Interviewer: The target is a DUF192 domain-containing protein from Actinomycetota.

Target sequence: MCAEAPTWHTSRVAWLVTDDKRVLASAEVADSRTARRKGLLGREHLDGAIVLTPCRWIHTIGMQFPIDVAFLDDDGTVVKTMHMKSHRIGVPVWSASLVIEAEAGAFARWGLRVGDVIEIRGDDS

Starting minibinder: NSEELEDKEILYYLEFLKAALSKEGIELDEDESLEDWAKSILRMKENEEFREAFISLFKWLLEKFENEEAKEFLKEFIEFLEKFFSQ

The two are predicted to dock like this:
Amino acid sequence: MCAEAPTWHTSRVAWLVTDDKRVLASAEVADSRTARRKGLLGREHLDGAIVLTPCRWIHTIGMQFPIDVAFLDDDGTVVKTMHMKSHRIGVPVWSASLVIEAEAGAFARWGLRVGDVIEIRGDDS
Amino acid sequence: NSEELEDKEILYYLEFLKAALSKEGIELDEDESLEDWAKSILRMKENEEFREAFISLFKWLLEKFENEEAKEFLKEFIEFLEKFFSQ
């Protein structure tokens, strides 16, 4: 479903942090129905990551660029990663509770792999 | 193999869905078989919120489709899902 995007004027920013305390990227958190449904639609690129929560199923219909997708369970463990071309519908990942999306190639640069534990750390220190 | 009758019916409709999507430039992900899709649809009976989201995606696509034959196939798929999940 394609939502008319209001704005990204919310100040909800987070950081992707590994178990060994490495900060992988900044992230926008999409935790409302509207934000999750909108995702990356309308963008020509993504400067960091977006976190869709809760989420266990994604598609790339209408996307302008391929993405790396990571599915995380409730413990923050990466249970699956995907490289998704535009205009695709993926199968649900039933063990997932949250999805991280980034531009294709980002996960390789970060060294993000299945089995890693990733914390979505808010900007409130 | 009477237990496979539901699987065969789902796979039948998935073939039509795949054809309809392709006419509009959309693909089911290449790493996923239609059997994987059928298993996921069966499992959706356990999760009503996800069933609603799943059907909503195809209703949204129906609004965007331009090919009339693809629209008819998609309508039939949506009707199948609604009946299947009501059982």

Every structure and binding effect here is computed, not measured.

The first step is W37F/R43W/F50D. What do those residues touch, and what happens?

Designer: The binder's Trp37 lies against the target's Ile89, Gly90 and Val91, Arg43 against Trp94, and Phe50 against Arg56, Trp57, Pro92 and Trp94. The variant ranks far lower. Of those partners, Phe37 keeps only Val91, Trp43 retains Trp94, and Asp50 has just a salt bridge to Arg56. Lost hydrophobic coverage is the likely cost.

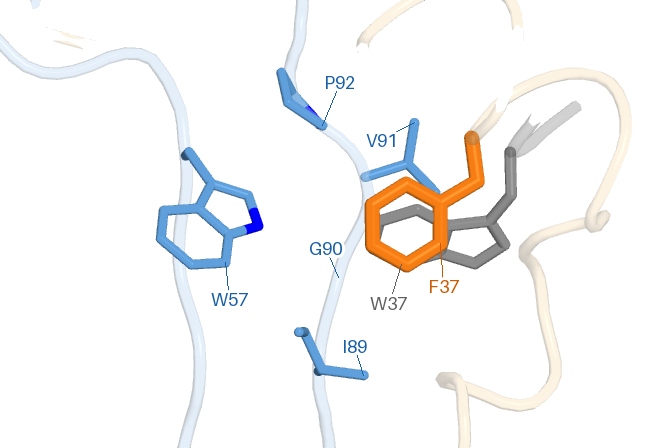
W37F beside target Ile89, Gly90 and Val91, with the old side chain gray, the new one orange and target residues blue. In every panel, a dashed line is a polar contact in that particular model; the text counts only contacts that most of the models share.

Interviewer: What about E32H? The binder's Glu32 forms a salt bridge with target Lys80 and touches Val91.

Designer: It ranks about the same. Histidine hydrogen-bonds to Lys80 and still touches Val91, so the negative charge seems dispensable.

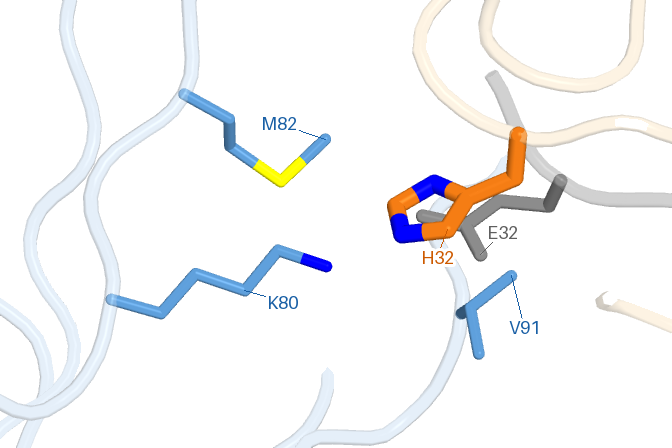
E32H with target Lys80, Met82 and Val91.

Interviewer: And D31Q/W37Y/K75R? Of these, only Trp37 has steady target contacts.

Designer: This ranks higher and becomes the parent. The binder's Gln31 hydrogen-bonds to the backbone of target His83, and Tyr37 to that of Ile89 while still covering Gly90 and Val91. Arg75 makes no steady contact. Either new bond could explain the gain.

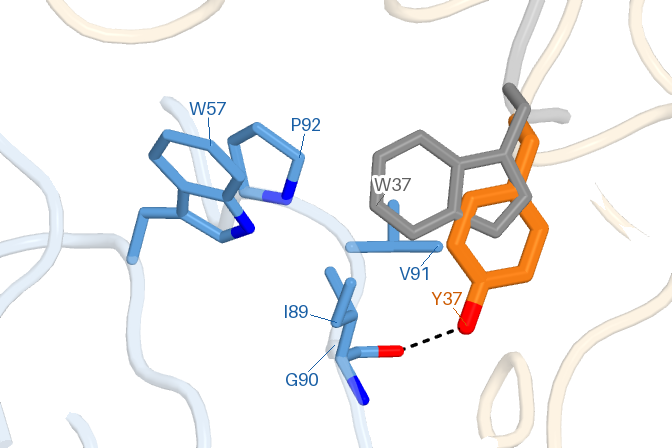
W37Y with target Ile89, Gly90 and Val91.

Interviewer: How does E32H fare in this parent, where Glu32 still meets target Lys80 and Val91?

Designer: The ranking holds level. Histidine again hydrogen-bonds to Lys80 and touches Val91, now adding Met82, apparently an even trade. Glu32 stays.

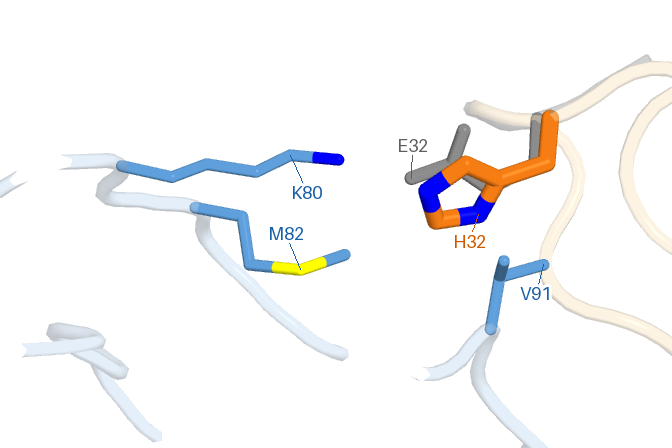
E32H near target Lys80, Met82 and Val91.

Interviewer: Next comes D29I/F50Y/L61M.

Designer: The binder's Asp29 pairs backbone to backbone with target Ile89, Leu61 touches Ile61, and Phe50 contacts Glu4, Arg56, Trp57, Pro92 and Trp94. The combination ranks lower. Ile29 and Met61 both gain contacts, while Tyr50 hydrogen-bonds to Glu4 and Arg56 but leaves Trp57 and Pro92. That loss of nonpolar packing may outweigh the additions.

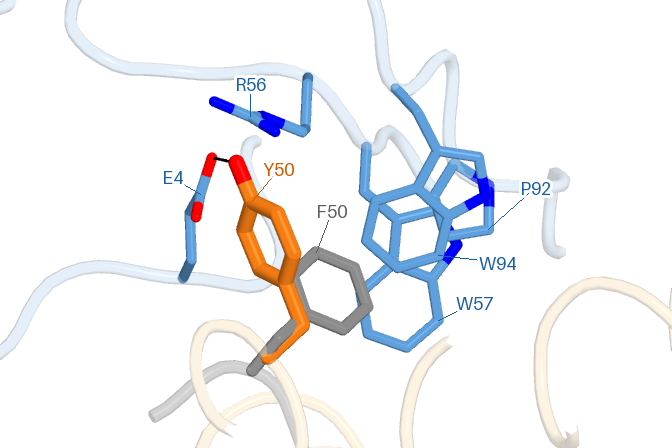
F50Y with target Glu4, Arg56, Trp57, Pro92 and Trp94.

Interviewer: What of Q31D/Y37F/R75K? Gln31 and Tyr37 bond to the target's backbone, and Arg75 has no steady partner.

Designer: It ranks lower than the parent. Phe37 still covers target Ile89, Gly90 and Val91, but lacks a hydroxyl, and Asp31 loses His83. This supports a role for the two hydrogen bonds without separating them.

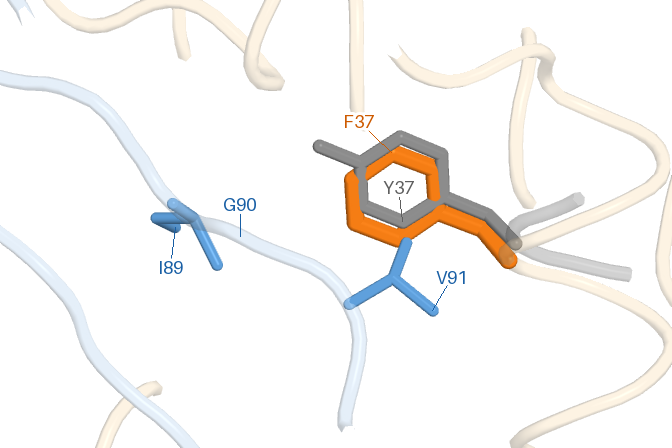
Y37F with target Ile89, Gly90 and Val91.

Interviewer: A53W enlarges a binder alanine that touches target Glu4. Does it matter?

Designer: The rank barely moves. Tryptophan reaches the target's Arg33, Arg36 and Arg37 instead, and these flexible side chains may offer little firm support. Ala53 stays.

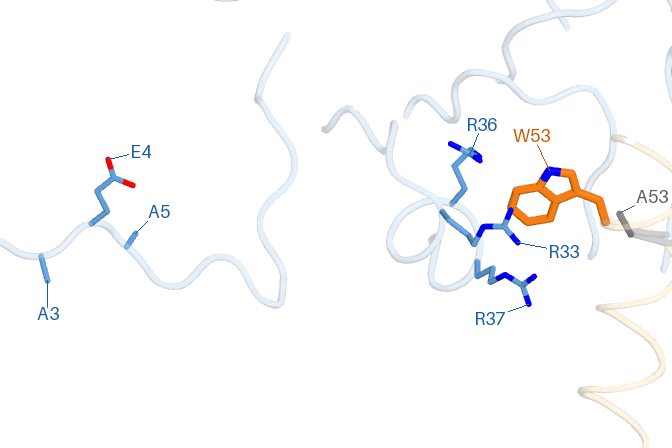
A53W with target Glu4, Arg33, Arg36 and Arg37.

Interviewer: And N47D, where the binder's asparagine only grazes target Arg56 and Trp94?

Designer: That ranks higher and is carried forward as the parent. Asp47 forms a salt bridge with Arg56. This lone substitution adds a complementary charge at nearly the same size, leaving Phe50 in place, which probably explains the gain.

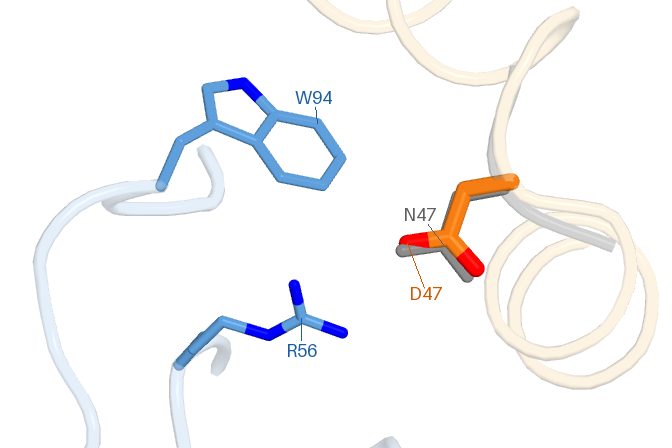
N47D with target Arg56 and Trp94.

Interviewer: What does F50M do? Phe50 still touches target Glu4, Arg56, Trp57, Pro92 and Trp94.

Designer: It ties with the parent, which is kept. Methionine retains all those partners except Glu4, suggesting that nonpolar bulk matters more here than an aromatic ring.

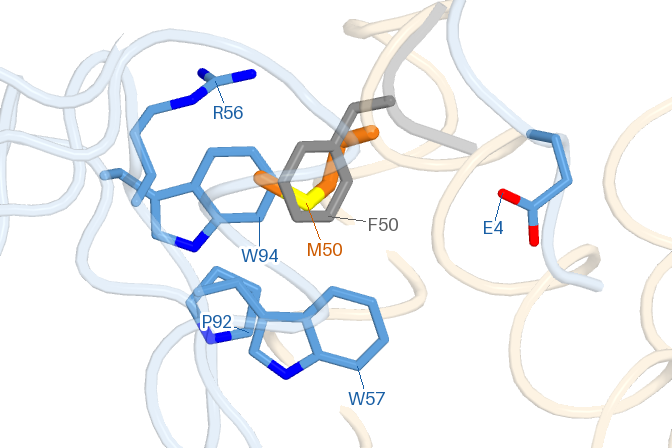
F50M with target Glu4, Arg56, Trp57, Pro92 and Trp94.

Interviewer: Then F16I/E32H/S40A?

Designer: The binder's Phe16 has no steady target contact, Glu32 meets Lys80 and Val91, and Ser40 touches Pro92. The ranking is essentially unchanged. Ile16 stays off the interface, Ala40 keeps Pro92, and His32 keeps only Val91, so even bonding to Lys80 looks optional.

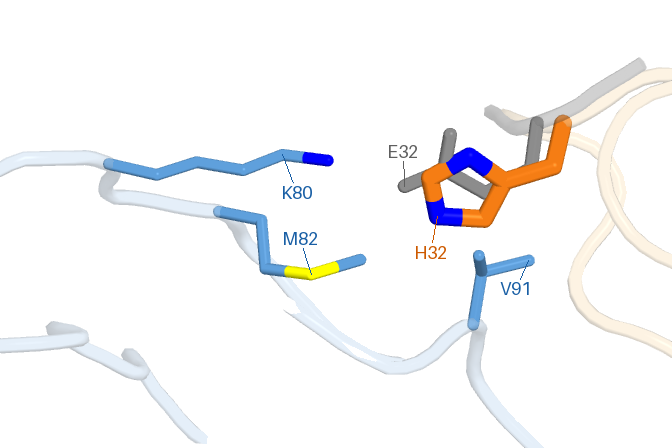
E32H beside target Lys80, Met82 and Val91.

Interviewer: Consider S2K/L28A/F50M. Ser2 has no steady contact, Leu28 brushes target Arg88 and Ile89, and Phe50 sits as before.

Designer: Together they rank lower. Lys2 and Ala28 add no contacts, Met50 behaves as it does alone, and the binder's Leu21 loses target Ile89. Since F50M alone is neutral, one suspect is L28A, which may loosen the binder's own packing.

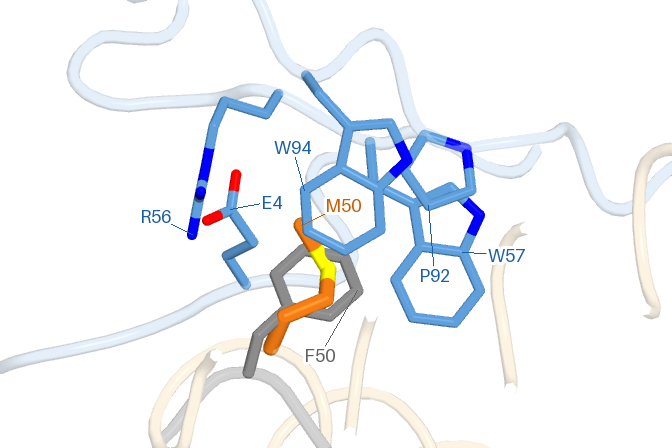
F50M near target Arg56, Trp57, Pro92 and Trp94.

Interviewer: How about Y37I/D47E/F50E?

Designer: In the parent, Tyr37 bonds to target Ile89, Asp47 pairs with Arg56, and Phe50 covers the patch around Trp57. This variant ranks far lower. Ile37 touches only Val91. Both glutamates form salt bridges with Arg56, but Glu50 abandons Trp57 and Pro92. Extra charge apparently cannot replace the lost packing and hydrogen bond.

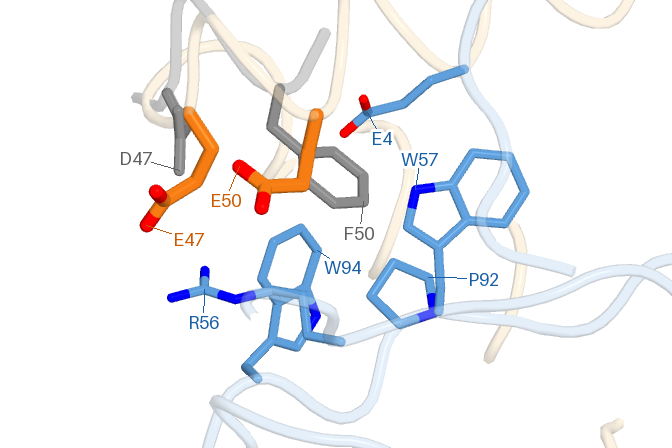
F50E and D47E with target Arg56, Trp57, Pro92 and Trp94.

Interviewer: Now E30A/M44F/F58W. Glu30 has a salt bridge to target Arg88, Met44 touches Trp94, and Phe58 grazes Ile89.

Designer: The result ranks far below the parent. Phe44 spreads over target Arg56, Pro92, Val93 and Trp94, and Trp58 meets Ile89. However, Ala30 loses Arg88, and the binder's Gln31 and Glu32 lose their bonds to His83 and Lys80. The added bulk or the missing salt bridge may displace that loop.

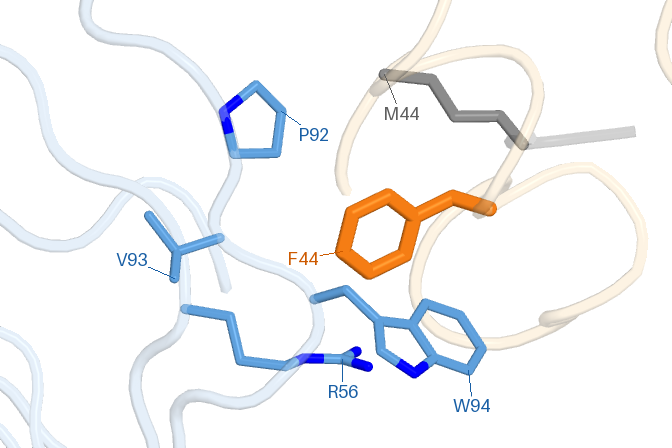
M44F with target Arg56, Pro92, Val93 and Trp94.

Interviewer: And E30Q/Q31S/F58L, whose original residues meet target Arg88, His83 and, faintly, Ile89?

Designer: It also ranks far lower. Gln30 and Leu58 have no steady contact, Ser31 only skims target Met82, and the binder's Met44, Phe50 and Leu57 each lose a partner. Both this step and the previous one replace Glu30 and Phe58, so either may be important, the latter perhaps as internal support.

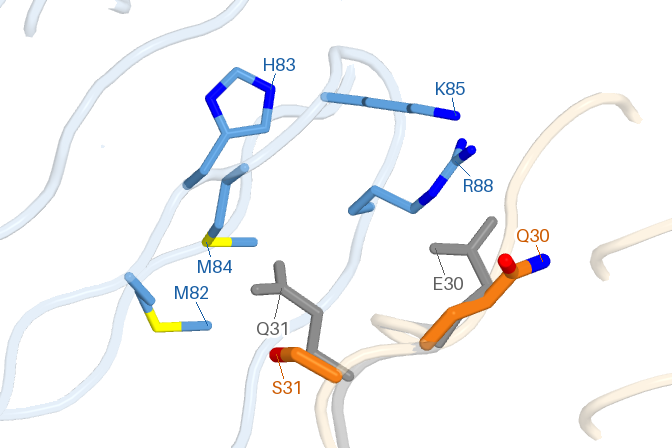
Q31S and E30Q with target Met82, His83 and Arg88.

Interviewer: What happens with L57K? The binder's leucine rests on target Trp57, His59 and Ile89.

Designer: There is no real shift in rank. Lysine loses Ile89 but keeps the other two and hydrogen-bonds to His59, which plausibly compensates. Leu57 stays.

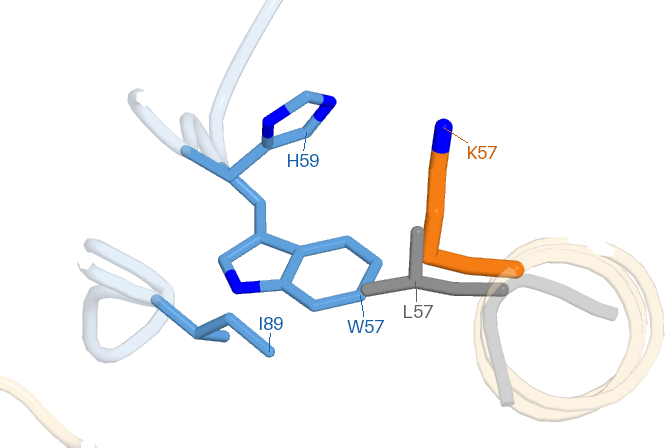
L57K with target Trp57, His59 and Ile89.

Interviewer: And D29E/D36V/L57T?

Designer: The binder's Asp29 pairs with the backbone of target Ile89, Asp36 grazes Val91, and Leu57 has those same three partners. The variant ranks alongside the parent. Glu29 preserves the pairing and adds Met82, Val36 settles against Val91, and Thr57 keeps only Trp57. Small gains and losses may cancel.

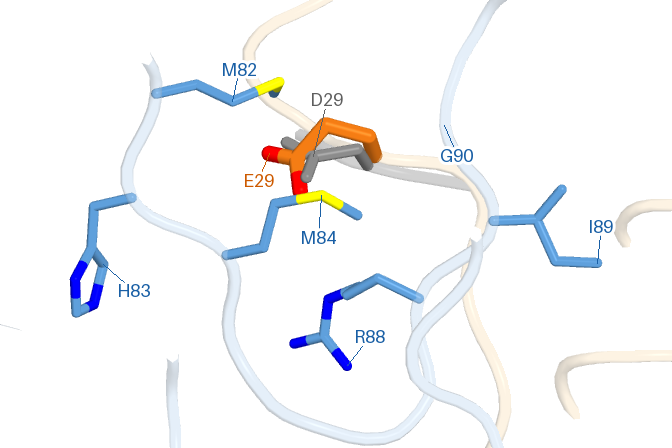
D29E with target Met82, Arg88 and Ile89.

Interviewer: What about S22K, at a binder serine with no steady target contact?

Designer: It ranks neither higher nor lower. Lysine finds no partner either, and a new salt bridge between binder Glu27 and target Arg88 brings no evident benefit.

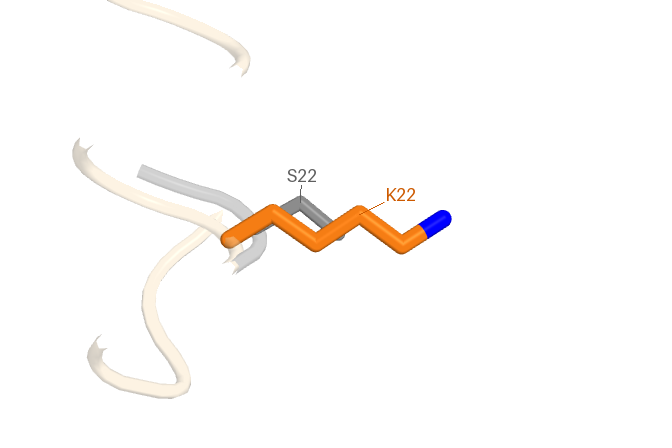
S22K, with no target residue close enough to draw.

Interviewer: And E27N? The binder's Glu27 pairs with the backbone of target His87 and Ile89 and lies against Arg88.

Designer: Again the rank is similar, and the parent stands. Asparagine keeps all of this, probably because main-chain hydrogen bonds do not require a charged side chain.

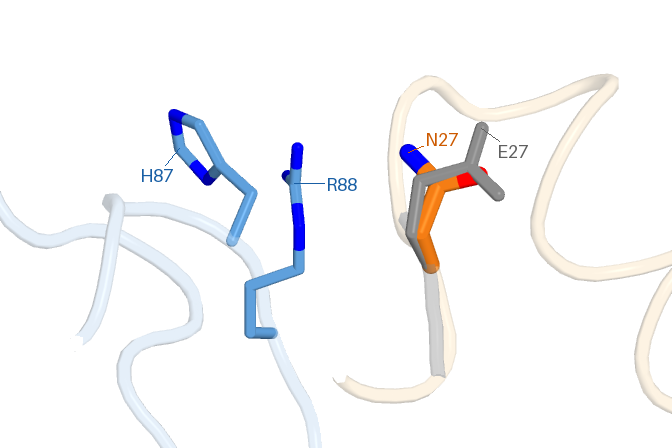
E27N with target His87 and Arg88.

Interviewer: How does I26Q/E27W/F54H fare? Ile26 touches target Ile61 and Ile89, Glu27 makes that strand pairing, and Phe54 touches Trp57.

Designer: It ranks far lower, and the prediction cannot place the binder reliably, so no new contacts can be read. Making two hydrophobic contact residues polar is a plausible cause, though the bulky Trp27 could contribute.

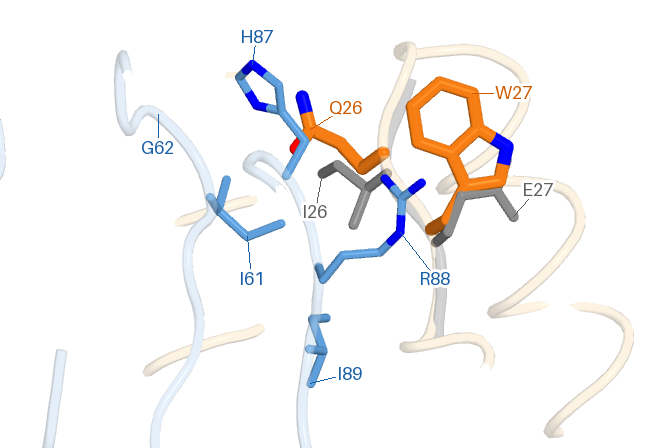
E27W and I26Q with target Ile61, His87, Arg88 and Ile89.

Interviewer: Which design is best overall?

Designer: The one carrying D31Q/W37Y/N47D/K75R. It ranks far higher than the start, with a confidently predicted interface.

Its sequence: NSEELEDKEILYYLEFLKAALSKEGIELDEQESLEDYAKSILRMKEDEEFREAFISLFKWLLEKFENEEAKEFLREFIEFLEKFFSQ

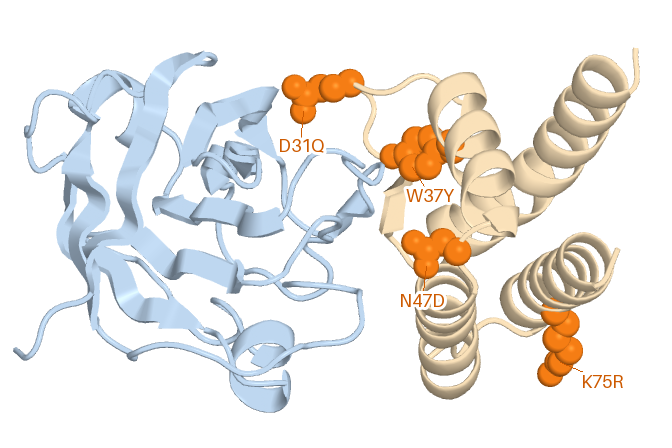
The final complex, with the target pale blue, the binder pale orange and side chains that differ from the start as orange spheres.

Interviewer: So what does this target want from a binder?

Designer: The predictions favor a short strand and loop whose positions 27 and 29 pair with the backbone of target His87 and Ile89. Around it, the binder's Leu21, Ile26, Phe54 and Leu61 provide hydrophobic cover for target Ile89, Ile61 and Trp57. Position 50 suits phenylalanine or methionine against target Trp57, Pro92 and Trp94, and aspartate at 47 complements Arg56. Gln31 and Tyr37 are favored together, both bonding to the target's backbone. Positions 32, 53 and 57 tolerate the alternatives tried.

Judging mostly from combined substitutions, the predictions argue against acids at 50, phenylalanine or isoleucine at 37, polar residues at 26 and 54, and replacing Glu30 or Phe58. Extra contacts are not expected to strengthen binding when they come at the cost of that packing and those hydrogen bonds.